A phenylalanine on a strand, with an aspartate on one side and a run of isoleucines on the other, marked the site studied on the UblB domain-containing autophagy protein ATG5 from Paramecium. The binder was an antibody Fv. All structures and binding outcomes described here were computed, and none was measured experimentally.

Target sequence: MDDLSTIVEPISTLQKITFGEKFAEYQVLRCNHPGFLPLIIQIEALITGGCQMWFKMYLHQEILVGHLRDFLRKMLQNRFANIAQYKDNIALVVSDFIIIKFDVPLNEIYQKKAEKDGWLYITIAYDYQK

Starting design: VH: EVQLVESGGGLVQPGKSLKLSCEASGFTFSNSNMHWVRQAPGRGLESVAYIFFNGISTKYADAVKGRFTVSRDNAKNLLFLQMNILKSEDTAMYYCARIRDNKNYWGQGTMVTVSS VL: DIQMTQSPSSLPASLGDRVTINCQASQDIDEDLNWYQQKPGKAPKLLIYYANRLADGVPSRFSGSGSGRDSSFTISSLESEDIGSYYCQQVEELPLTFGPGTKLEIK

Predicted complex (target, then binder):
């Protein structure tokens, strides 16, 4: 159960999970593990080489956003062979916009951008440049 | 081809209600956050409402809070704006939009006129 | 809410001119800023996102710059098809907010 970073599911299954179910899980986390934040990581189809997918993470609120980015890039590179050559083009997107501040604690993003279910939704996307 | 098609606009008296719809195609609507943006004749653009991709979070402009409700039906690729207690200052072209990076799509708009 | 201002509000210009439009935010928005073109009777069209990135299919004569509170948008050589209104929009926090617009006209 605790190795949620390796469980990857089609995005359609995320959308079947109700607000109440996600909020209840958030409430349990708040009680049992103060200082940890619930994240839903969504992976764009270009990254997976197939369909859009998602998984959950629980991370300490003081982890720097840059450390999270580097961890996600490496984890996905190990899981999806097609992204090894494009890793520097992989960006984190929150609320539809690329994160450009990496020297801040995760909690700073969470307080601004978490949704009403208590979860911070981060999309891993391909960043196109000219 | 991405398309966003608004409908449901028209002439309505103050105090009455109107429901706008937006039909989306050409992208995965069910994982896209959506916006309603309006523009009064001869005026600038104004955000009206926002809804998260699974509907759990919404945000409204102060001028419409308590009167307008945004909702979505992901199975049908539909976005809605329920407008209650309409006022003359709500007269505007209403756009549905997806605002993300370079994946920024707008419909052609539907006109709402609130006049006695 | 983050308030956005634009200057100038109206900008008469000649074909071939270099045109610059400025946008200011009431607080730091980093590079979370879009620029739109709107022609009469049409929906807005994205030109620039993240302050300085061209949207797909947008000619290279359009550019943007800036960070923090101050941003600018430039057309290097005005063409007749560039007539219309231009809006900045902050995308740092909800509600997303637009500048009041700049009407670009031919002298």
């Amino acid at each position: 159960m605790d190795d949620l970073s390796t469980i990857v599911e089609p995005i359609s299954t995320l959308q079947k999970i109700t607000f109440g179910e996600k909020f209840a899980e958030y409430q349990v986390l708040r009680c049992n593990h103060p200082g940890f934040l619930p994240l839903i990581i969504q992976i764009e189809a270009l990254i997976t080489g197939g369909c859009q997918m998602w998984f959950k993470m629980y991370l300490h609120q003081e982890i720097l956003v840059g450390h999270l980015r580097d961890f996600l890039r490496k984890m996905l590179q190990n899981r999806f062979a097609n992204i090894a050559q494009y890793k520097d083009n992989i960006a984190l997107v929150v609320s539809d916009f690329i994160i450009i501040k990496f020297d801040v604690p995760l909690n700073e993003i969470y307080q601004k951008k978490a949704e009403k279910d208590g979860w911070l939704y981060i999309t891993i996307a391909y960043d196109y440049q000219k | 081809e991405v398309q966003l098609v608004e409908s449901g606009g028209g002439l309505v008296q103050p105090g009455k209600s109107l429901k706008l719809s937006c039909e989306a195609s050409g992208f995965t609507f069910s994982n896209s956050n959506m916006h309603w943006v309006r523009q009064a004749p001869g005026r600038g653009l104004e955000s009206v409402a926002y809804i998260f991709f699974n509907g759990i979070s919404t945000k409204y402009a102060d001028a419409v809070k308590g009167r307008f409700t945004v909702s979505r039906d992901n199975a049908k690729n539909l976005l809605f704006l329920q407008m209650n207690i309409l006022k003359s200052e709500d007269t505007a072209m209403y756009y549905c939009a997806r605002i993300r990076d370079n994946k920024n799509y707008w419909g052609q708009g539907t006109m709402v006129t609130v006049s006695s | 809410d983050i308030q956005m201002t634009q200057s100038p509000s109206s900008l008469p210009a000649s074909l071939g001119d270099r045109v610059t439009i400025n946008c200011q935010a009431s607080q730091d928005i980093d590079e979370d800023l879009n620029w739109y073109q709107q022609k009469p009777g049409k929906a807005p069209k994205l030109l620039i996102y993240y302050a300085n990135r061209l949207a797909d299919g947008v000619p290279s004569r359009f550019s943007g710059s800036g960070s923090g509170r101050d941003s600018s948008f430039t057309i290097s050589s005005l063409e007749s098809e560039d007539i219309g209104s231009y809006y900045c929009q902050q995308v740092e926090e909800l509600p997303l907010t637009f500048g009041p617009g700049t009407k670009l006209e031919i002298k």

Numbering runs sequentially along each chain. Binder residues carry HC or LC, for heavy or light chain, and unprefixed residues belong to the target. In the starting model, LC Y50 and LC V91 lay against that phenylalanine, F97, while HC N33 and HC R100 met the neighbouring D96. HC F52, HC F53 and HC I56 gathered around Y121, and salt bridges reached E44, K101, K112 and D127. Each trial was built on, and compared with, the best design so far, termed the incumbent.

The first trial, HC N54W, produced far weaker predicted binding. The CDR-H2 asparagine had only grazed K22 and Y121, and with tryptophan the complex could not be modelled with confidence. The indole may have been too bulky for this position. The starting design remained the incumbent.

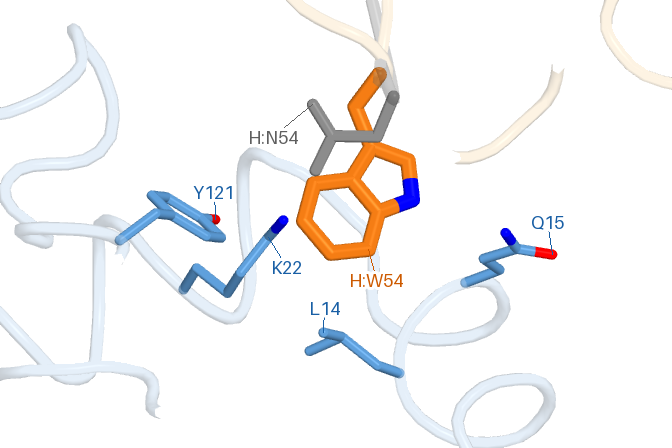
HC N54W near L14, Q15, K22 and Y121, with the old side chain gray, the new one orange and target residues blue. In every panel, a dashed line is a polar contact in that particular model; some don't hold up in repeat predictions, and the text doesn't count them.

For the variant combining HC D101T and LC D32N, computed binding strength was far higher. The CDR-H3 aspartate had made only marginal contact with D96, F97 and I98, whereas threonine packed against V93 and formed a backbone-to-backbone hydrogen bond with D96. LC N32, like its predecessor, merely brushed I98, and HC R100 exchanged its salt bridge with E44 for one with D96. Removing negative charge beside an acidic and hydrophobic surface plausibly helped, although the two contributions could not be separated. Both substitutions were carried forward.

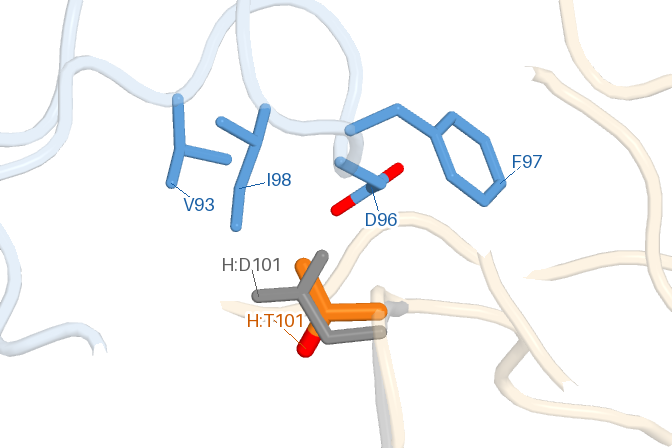
HC D101T beside V93, D96, F97 and I98.

Once HC F53Y and HC N54F were in the sequence, expected affinity was much lower. HC Y53 stayed against Y121 and hydrogen-bonded to Q42, which lost its bond to HC N31. HC F54 packed on L14, Q15 and Y121, where asparagine had hardly reached the target. These richer contacts did not explain the decline, though a large ring at HC 54 had now accompanied a second setback. The pair was discarded.

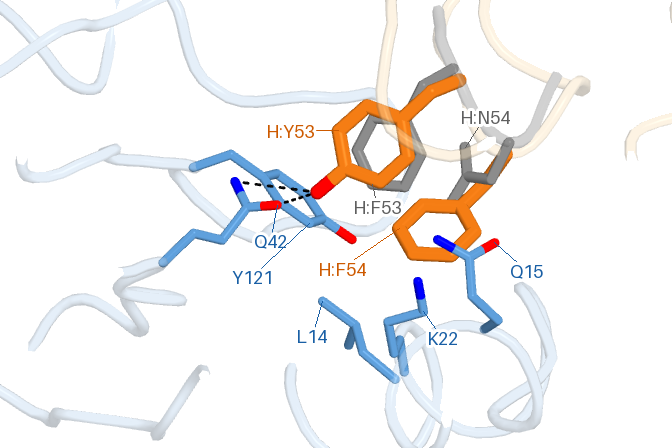
HC F53Y and HC N54F with L14, Q15, K22, Q42 and Y121.

With HC N54D and HC T101Q, the modelled interaction gained strength over the incumbent. Glutamine preserved the V93 contact and the backbone bond to D96, and its longer side chain also reached I98. HC R100 regained its salt bridge with E44. HC D54 kept the size of asparagine but placed a negative charge near D117, ordinarily a liability. The contacts thus made glutamine the likelier contributor, without establishing it. This variant became the incumbent.

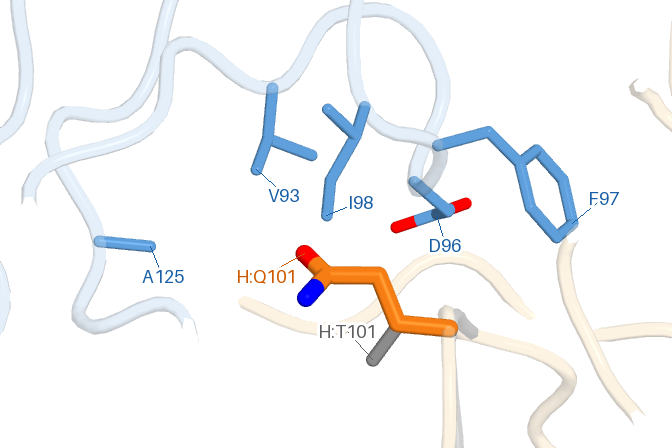
HC T101Q among V93, D96, F97, I98 and A125.

Pairing HC D54H with LC E31D produced a steep fall in predicted binding. Histidine removed the like charge near D117, and the CDR-L1 substitution shortened a glutamate that had rested on I100, but no reliable arrangement of the complex emerged. The result was consistent with poor tolerance of rings at HC 54, although either change could have contributed. Neither was kept.

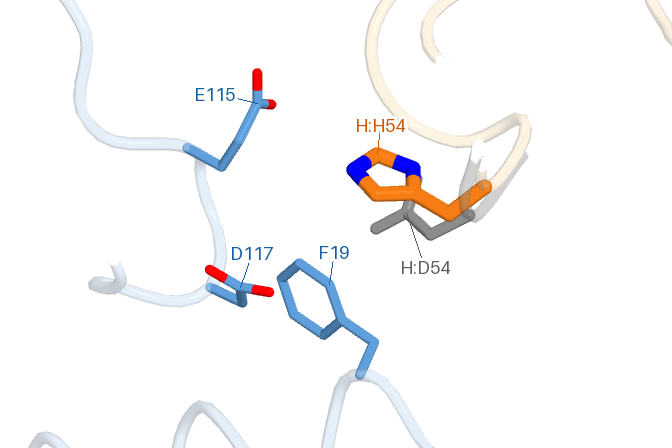
HC D54H near F19, E115 and D117.

Predicted binding strength for the HC F52Y variant was far below the incumbent's. The CDR-H2 phenylalanine had packed against E115 and Y121, and adding a single hydroxyl left the docking uncertain. The site may have lacked room for that group, or a partner to compensate for burying it. Phenylalanine was retained.

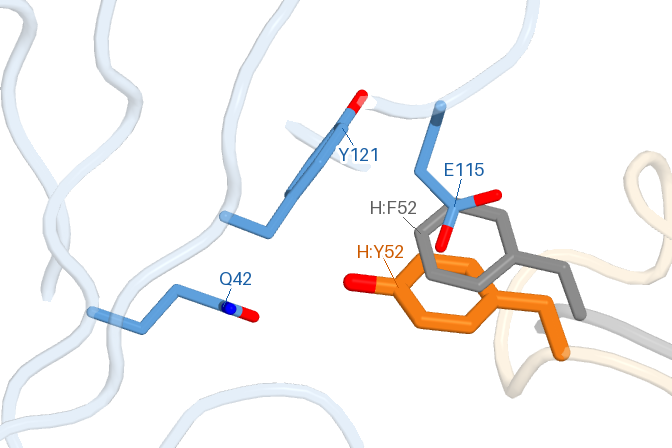
HC F52Y with Q42, E115 and Y121.

Once HC F52A was introduced, computed affinity was much lower. Alanine lost Y121 and scarcely reached E115. HC F53 picked up contact with E115 and HC I56 with K116, but the salt bridges from HC R100 to E44 and from LC E92 to K112 disappeared. A methyl group apparently could not replace the ring's packing surface, and the variant was rejected.

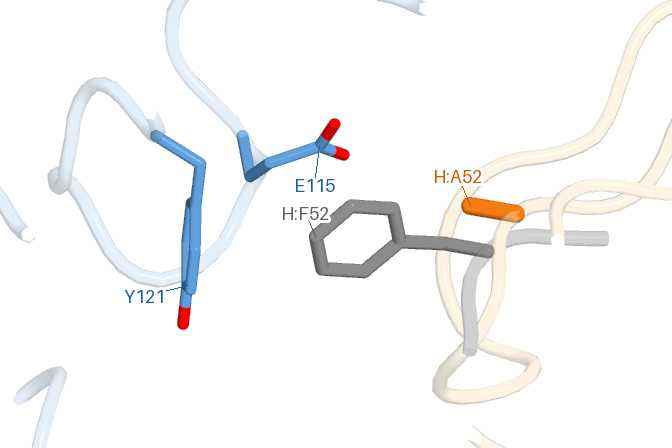
HC F52A beside E115 and Y121.

The predicted interaction made by the HC F52I and HC I99L variant lost a great deal of strength. The original residues had packed on E115 and Y121, and on F97, respectively, and the replacements yielded no trustworthy model. Both changes preserved hydrophobicity while altering shape, which suggested that at least one site required a closer fit. The incumbent stood.

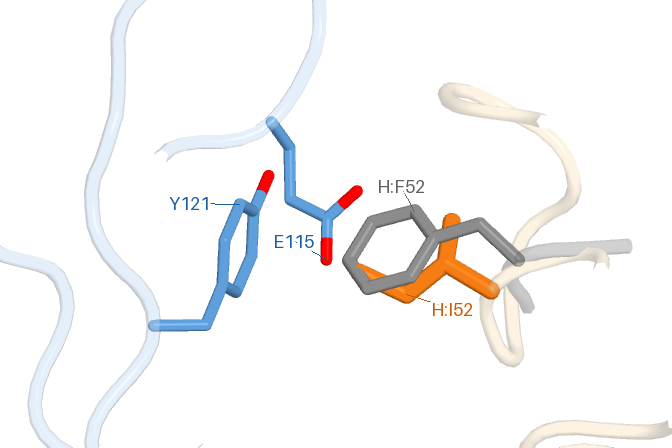
HC F52I with E115 and Y121.

Together, HC D54R and HC I99Y produced far weaker modelled binding. Arginine turned the like-charge pairing with D117 into a salt bridge, hydrogen-bonded to the backbones of L14 and I17, and both packed against and bonded to Y121. Tyrosine kept the F97 contact that isoleucine had made in CDR-H3. The adjacent HC R100, however, lost its packing and salt bridge with D96. Accommodating the larger side chains may have cost more at D96 than was gained around D117. Both were dropped.

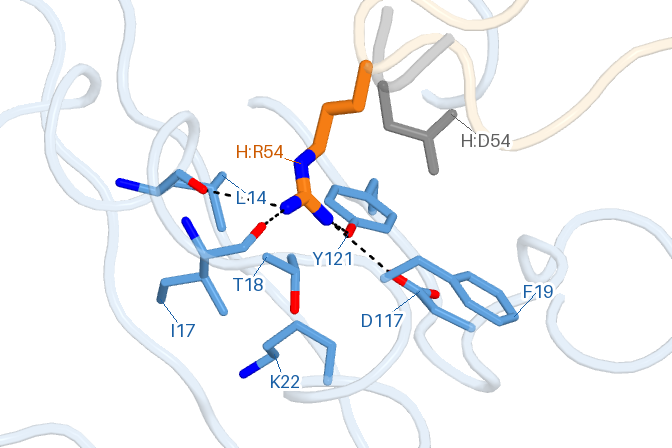
HC D54R among L14, I17, T18, F19, K22, D117 and Y121.

Computed binding strength for the LC E31Q variant was about level with the incumbent's. Glutamate had packed on I100, whereas glutamine barely reached it. Neither the charge nor that contact seemed important in this background, and the substitution was not adopted.

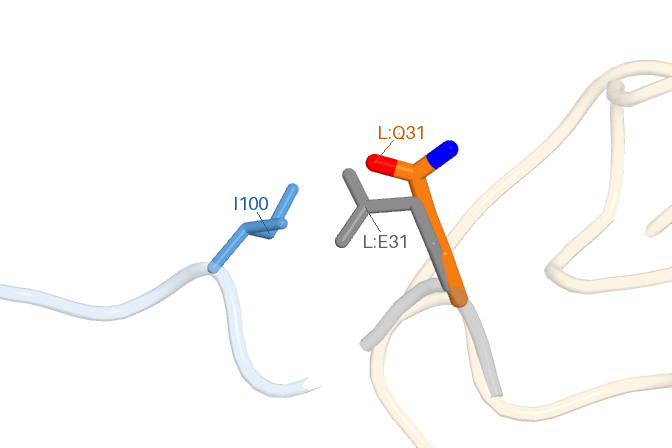
LC E31Q next to I100.

With HC N31R and LC E31V in the sequence, expected affinity was lower. The CDR-H1 asparagine had packed on I11 and hydrogen-bonded to Q42 and Q52. Arginine kept I11 and reached Q15 but made neither bond, while LC V31 maintained contact with I100. Elsewhere, new polar contacts formed with K101 and K116, but HC Q101 left I98, LC L96 left F97, and the K112 salt bridge broke. Since LC 31 had already tolerated a change, the arginine was the more probable cause. The pair was set aside.

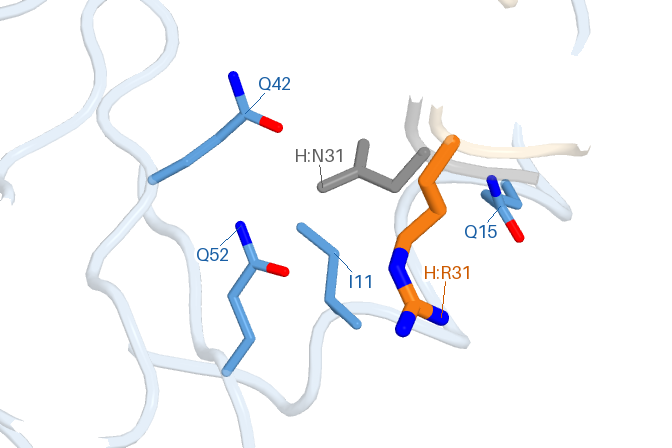
HC N31R with I11, Q15, Q42 and Q52.

The modelled interaction of the HC S30V and LC R53L variant lost strength against the incumbent. Valine gave up the hydrogen bonds that serine had made to Q15. In CDR-L2, leucine still packed on Q129 but could not reproduce the arginine's salt bridge with D127. Either replacement of a polar residue could have been responsible, and neither was carried forward.

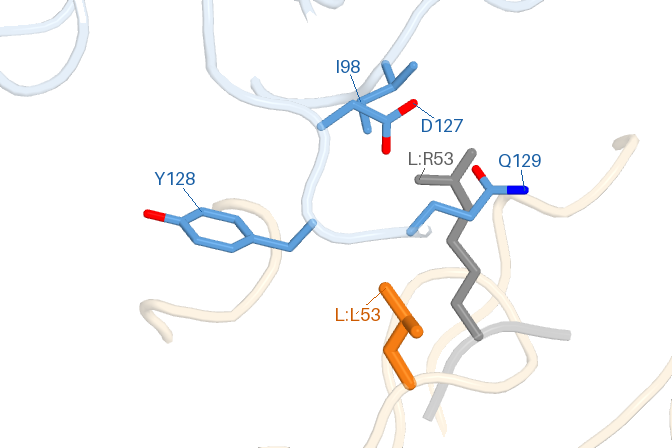
LC R53L near I98, D127, Y128 and Q129.

HC F52L produced much weaker predicted binding. With leucine in place of the ring that had lain against E115 and Y121, the antibody could not be placed with any certainty. Alongside the tyrosine, alanine and isoleucine results, this implied a need for a flat, unsubstituted aromatic ring rather than hydrophobicity alone. The incumbent was unchanged.

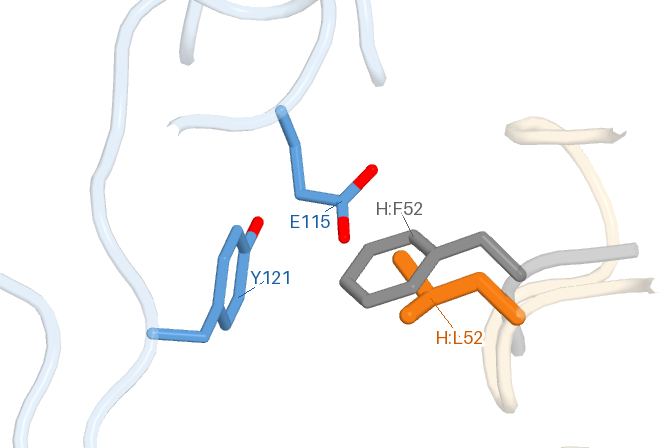
HC F52L beside E115 and Y121.

For the variant carrying LC E31D and LC L96V, computed binding strength roughly matched the incumbent's. Aspartate traded packing on I100 for a salt bridge with K101, and the smaller CDR-L3 valine still reached F97. LC D30 lost I100 and LC E92 lost K112, so gains and losses may have cancelled. The pair was not adopted, but its tolerance pointed to HC D54H as the likelier source of the earlier fall involving LC E31D.

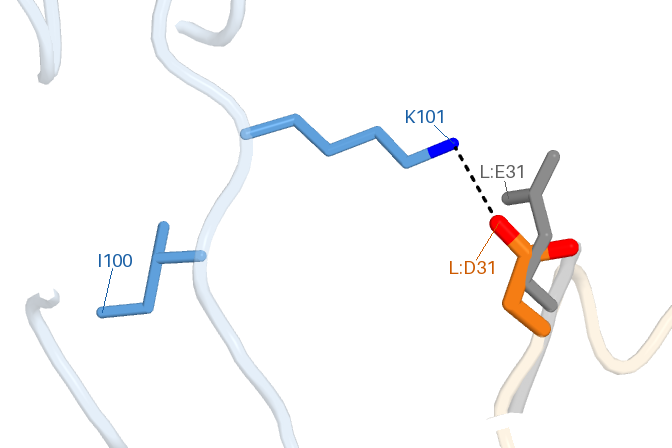
LC E31D with I100 and K101.

Once LC R53T and LC V91A were present, predicted affinity was lower. Threonine kept Q129 but, like leucine before it, forfeited the salt bridge with D127. Alanine still touched F97, as valine had, yet CDR-H3 loosened: HC I99 left F97, HC Q101 left V93, and HC R100 lost its salt bridge with D96. The missing charge and reduced bulk were both plausible causes, and the variant was discarded.

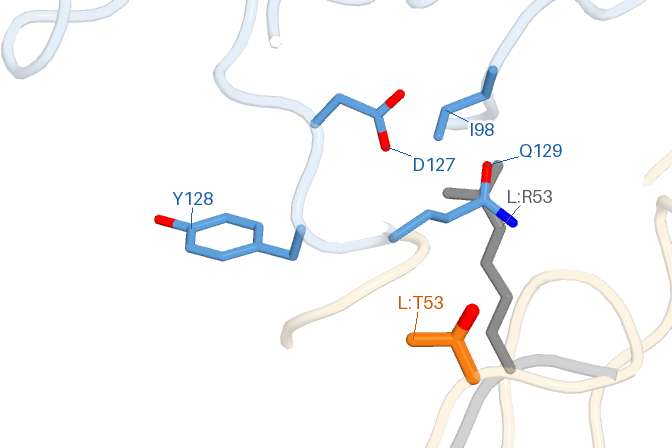
LC R53T near I98, D127, Y128 and Q129.

The predicted interaction made by the HC S30G variant gained strength over the incumbent. Glycine surrendered serine's hydrogen bonds to Q15, so the local contacts did not account for the improvement. Further away, HC Q101 moved from I98 to F97, packing on it and bonding to its backbone, and LC E31 took over the K101 salt bridge from LC D30. Glycine's backbone freedom may have let the Fv settle differently. The result also suggested that the lost Q15 bonds had not caused the decline involving HC S30V. The substitution was kept.

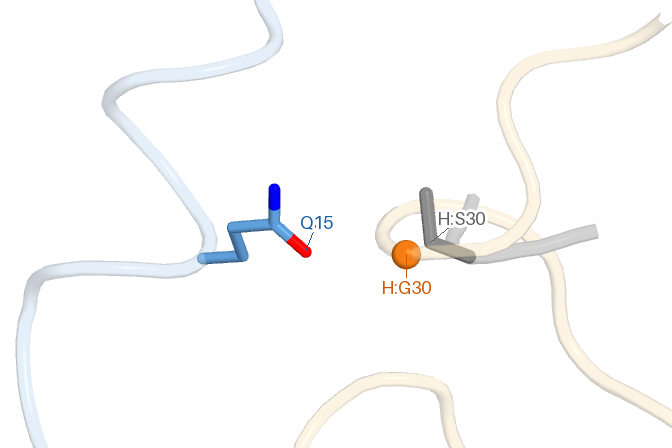
HC S30G next to Q15.

This variant was the best overall, and was predicted to bind far more strongly than the starting design, through a confidently modelled interface. It differed from the start by HC S30G, HC N54D, HC D101Q and LC D32N.

Final design: VH: EVQLVESGGGLVQPGKSLKLSCEASGFTFGNSNMHWVRQAPGRGLESVAYIFFDGISTKYADAVKGRFTVSRDNAKNLLFLQMNILKSEDTAMYYCARIRQNKNYWGQGTMVTVSS VL: DIQMTQSPSSLPASLGDRVTINCQASQDIDENLNWYQQKPGKAPKLLIYYANRLADGVPSRFSGSGSGRDSSFTISSLESEDIGSYYCQQVEELPLTFGPGTKLEIK

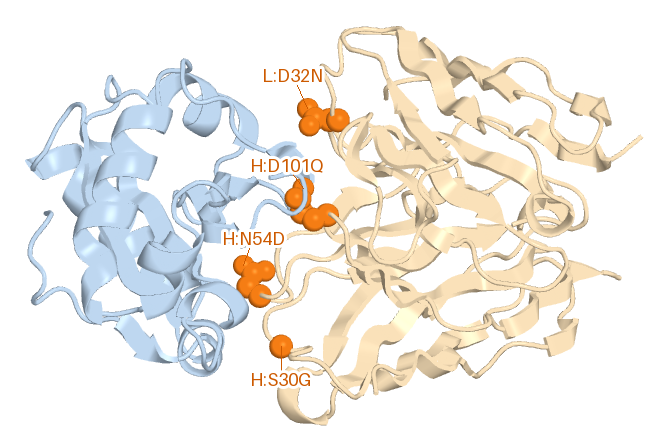
The final complex, with the target pale blue, the binder pale orange and side chains differing from the start shown as orange spheres.

The predictions favored a binder that enclosed F97 with the aliphatic HC I99, LC V91 and LC L96, and met D96 with HC N33 and the positive HC R100. Beside this core, they favored neutral polar residues over aspartate at HC 101 and LC 32, although these were never changed singly. The clearest requirement was phenylalanine at HC 52, against E115 and Y121, with HC F53 alongside. Glycine was preferred at HC 30, while paired trials more tentatively supported asparagine at HC 31 and an arginine at LC 53 to meet D127. LC 31 was comparatively permissive. The changes to avoid were replacing HC F52, loosening the hold of CDR-H3 on D96 and F97, and putting anything bulkier than asparagine or aspartate at HC 54, however attractive its new contacts appeared.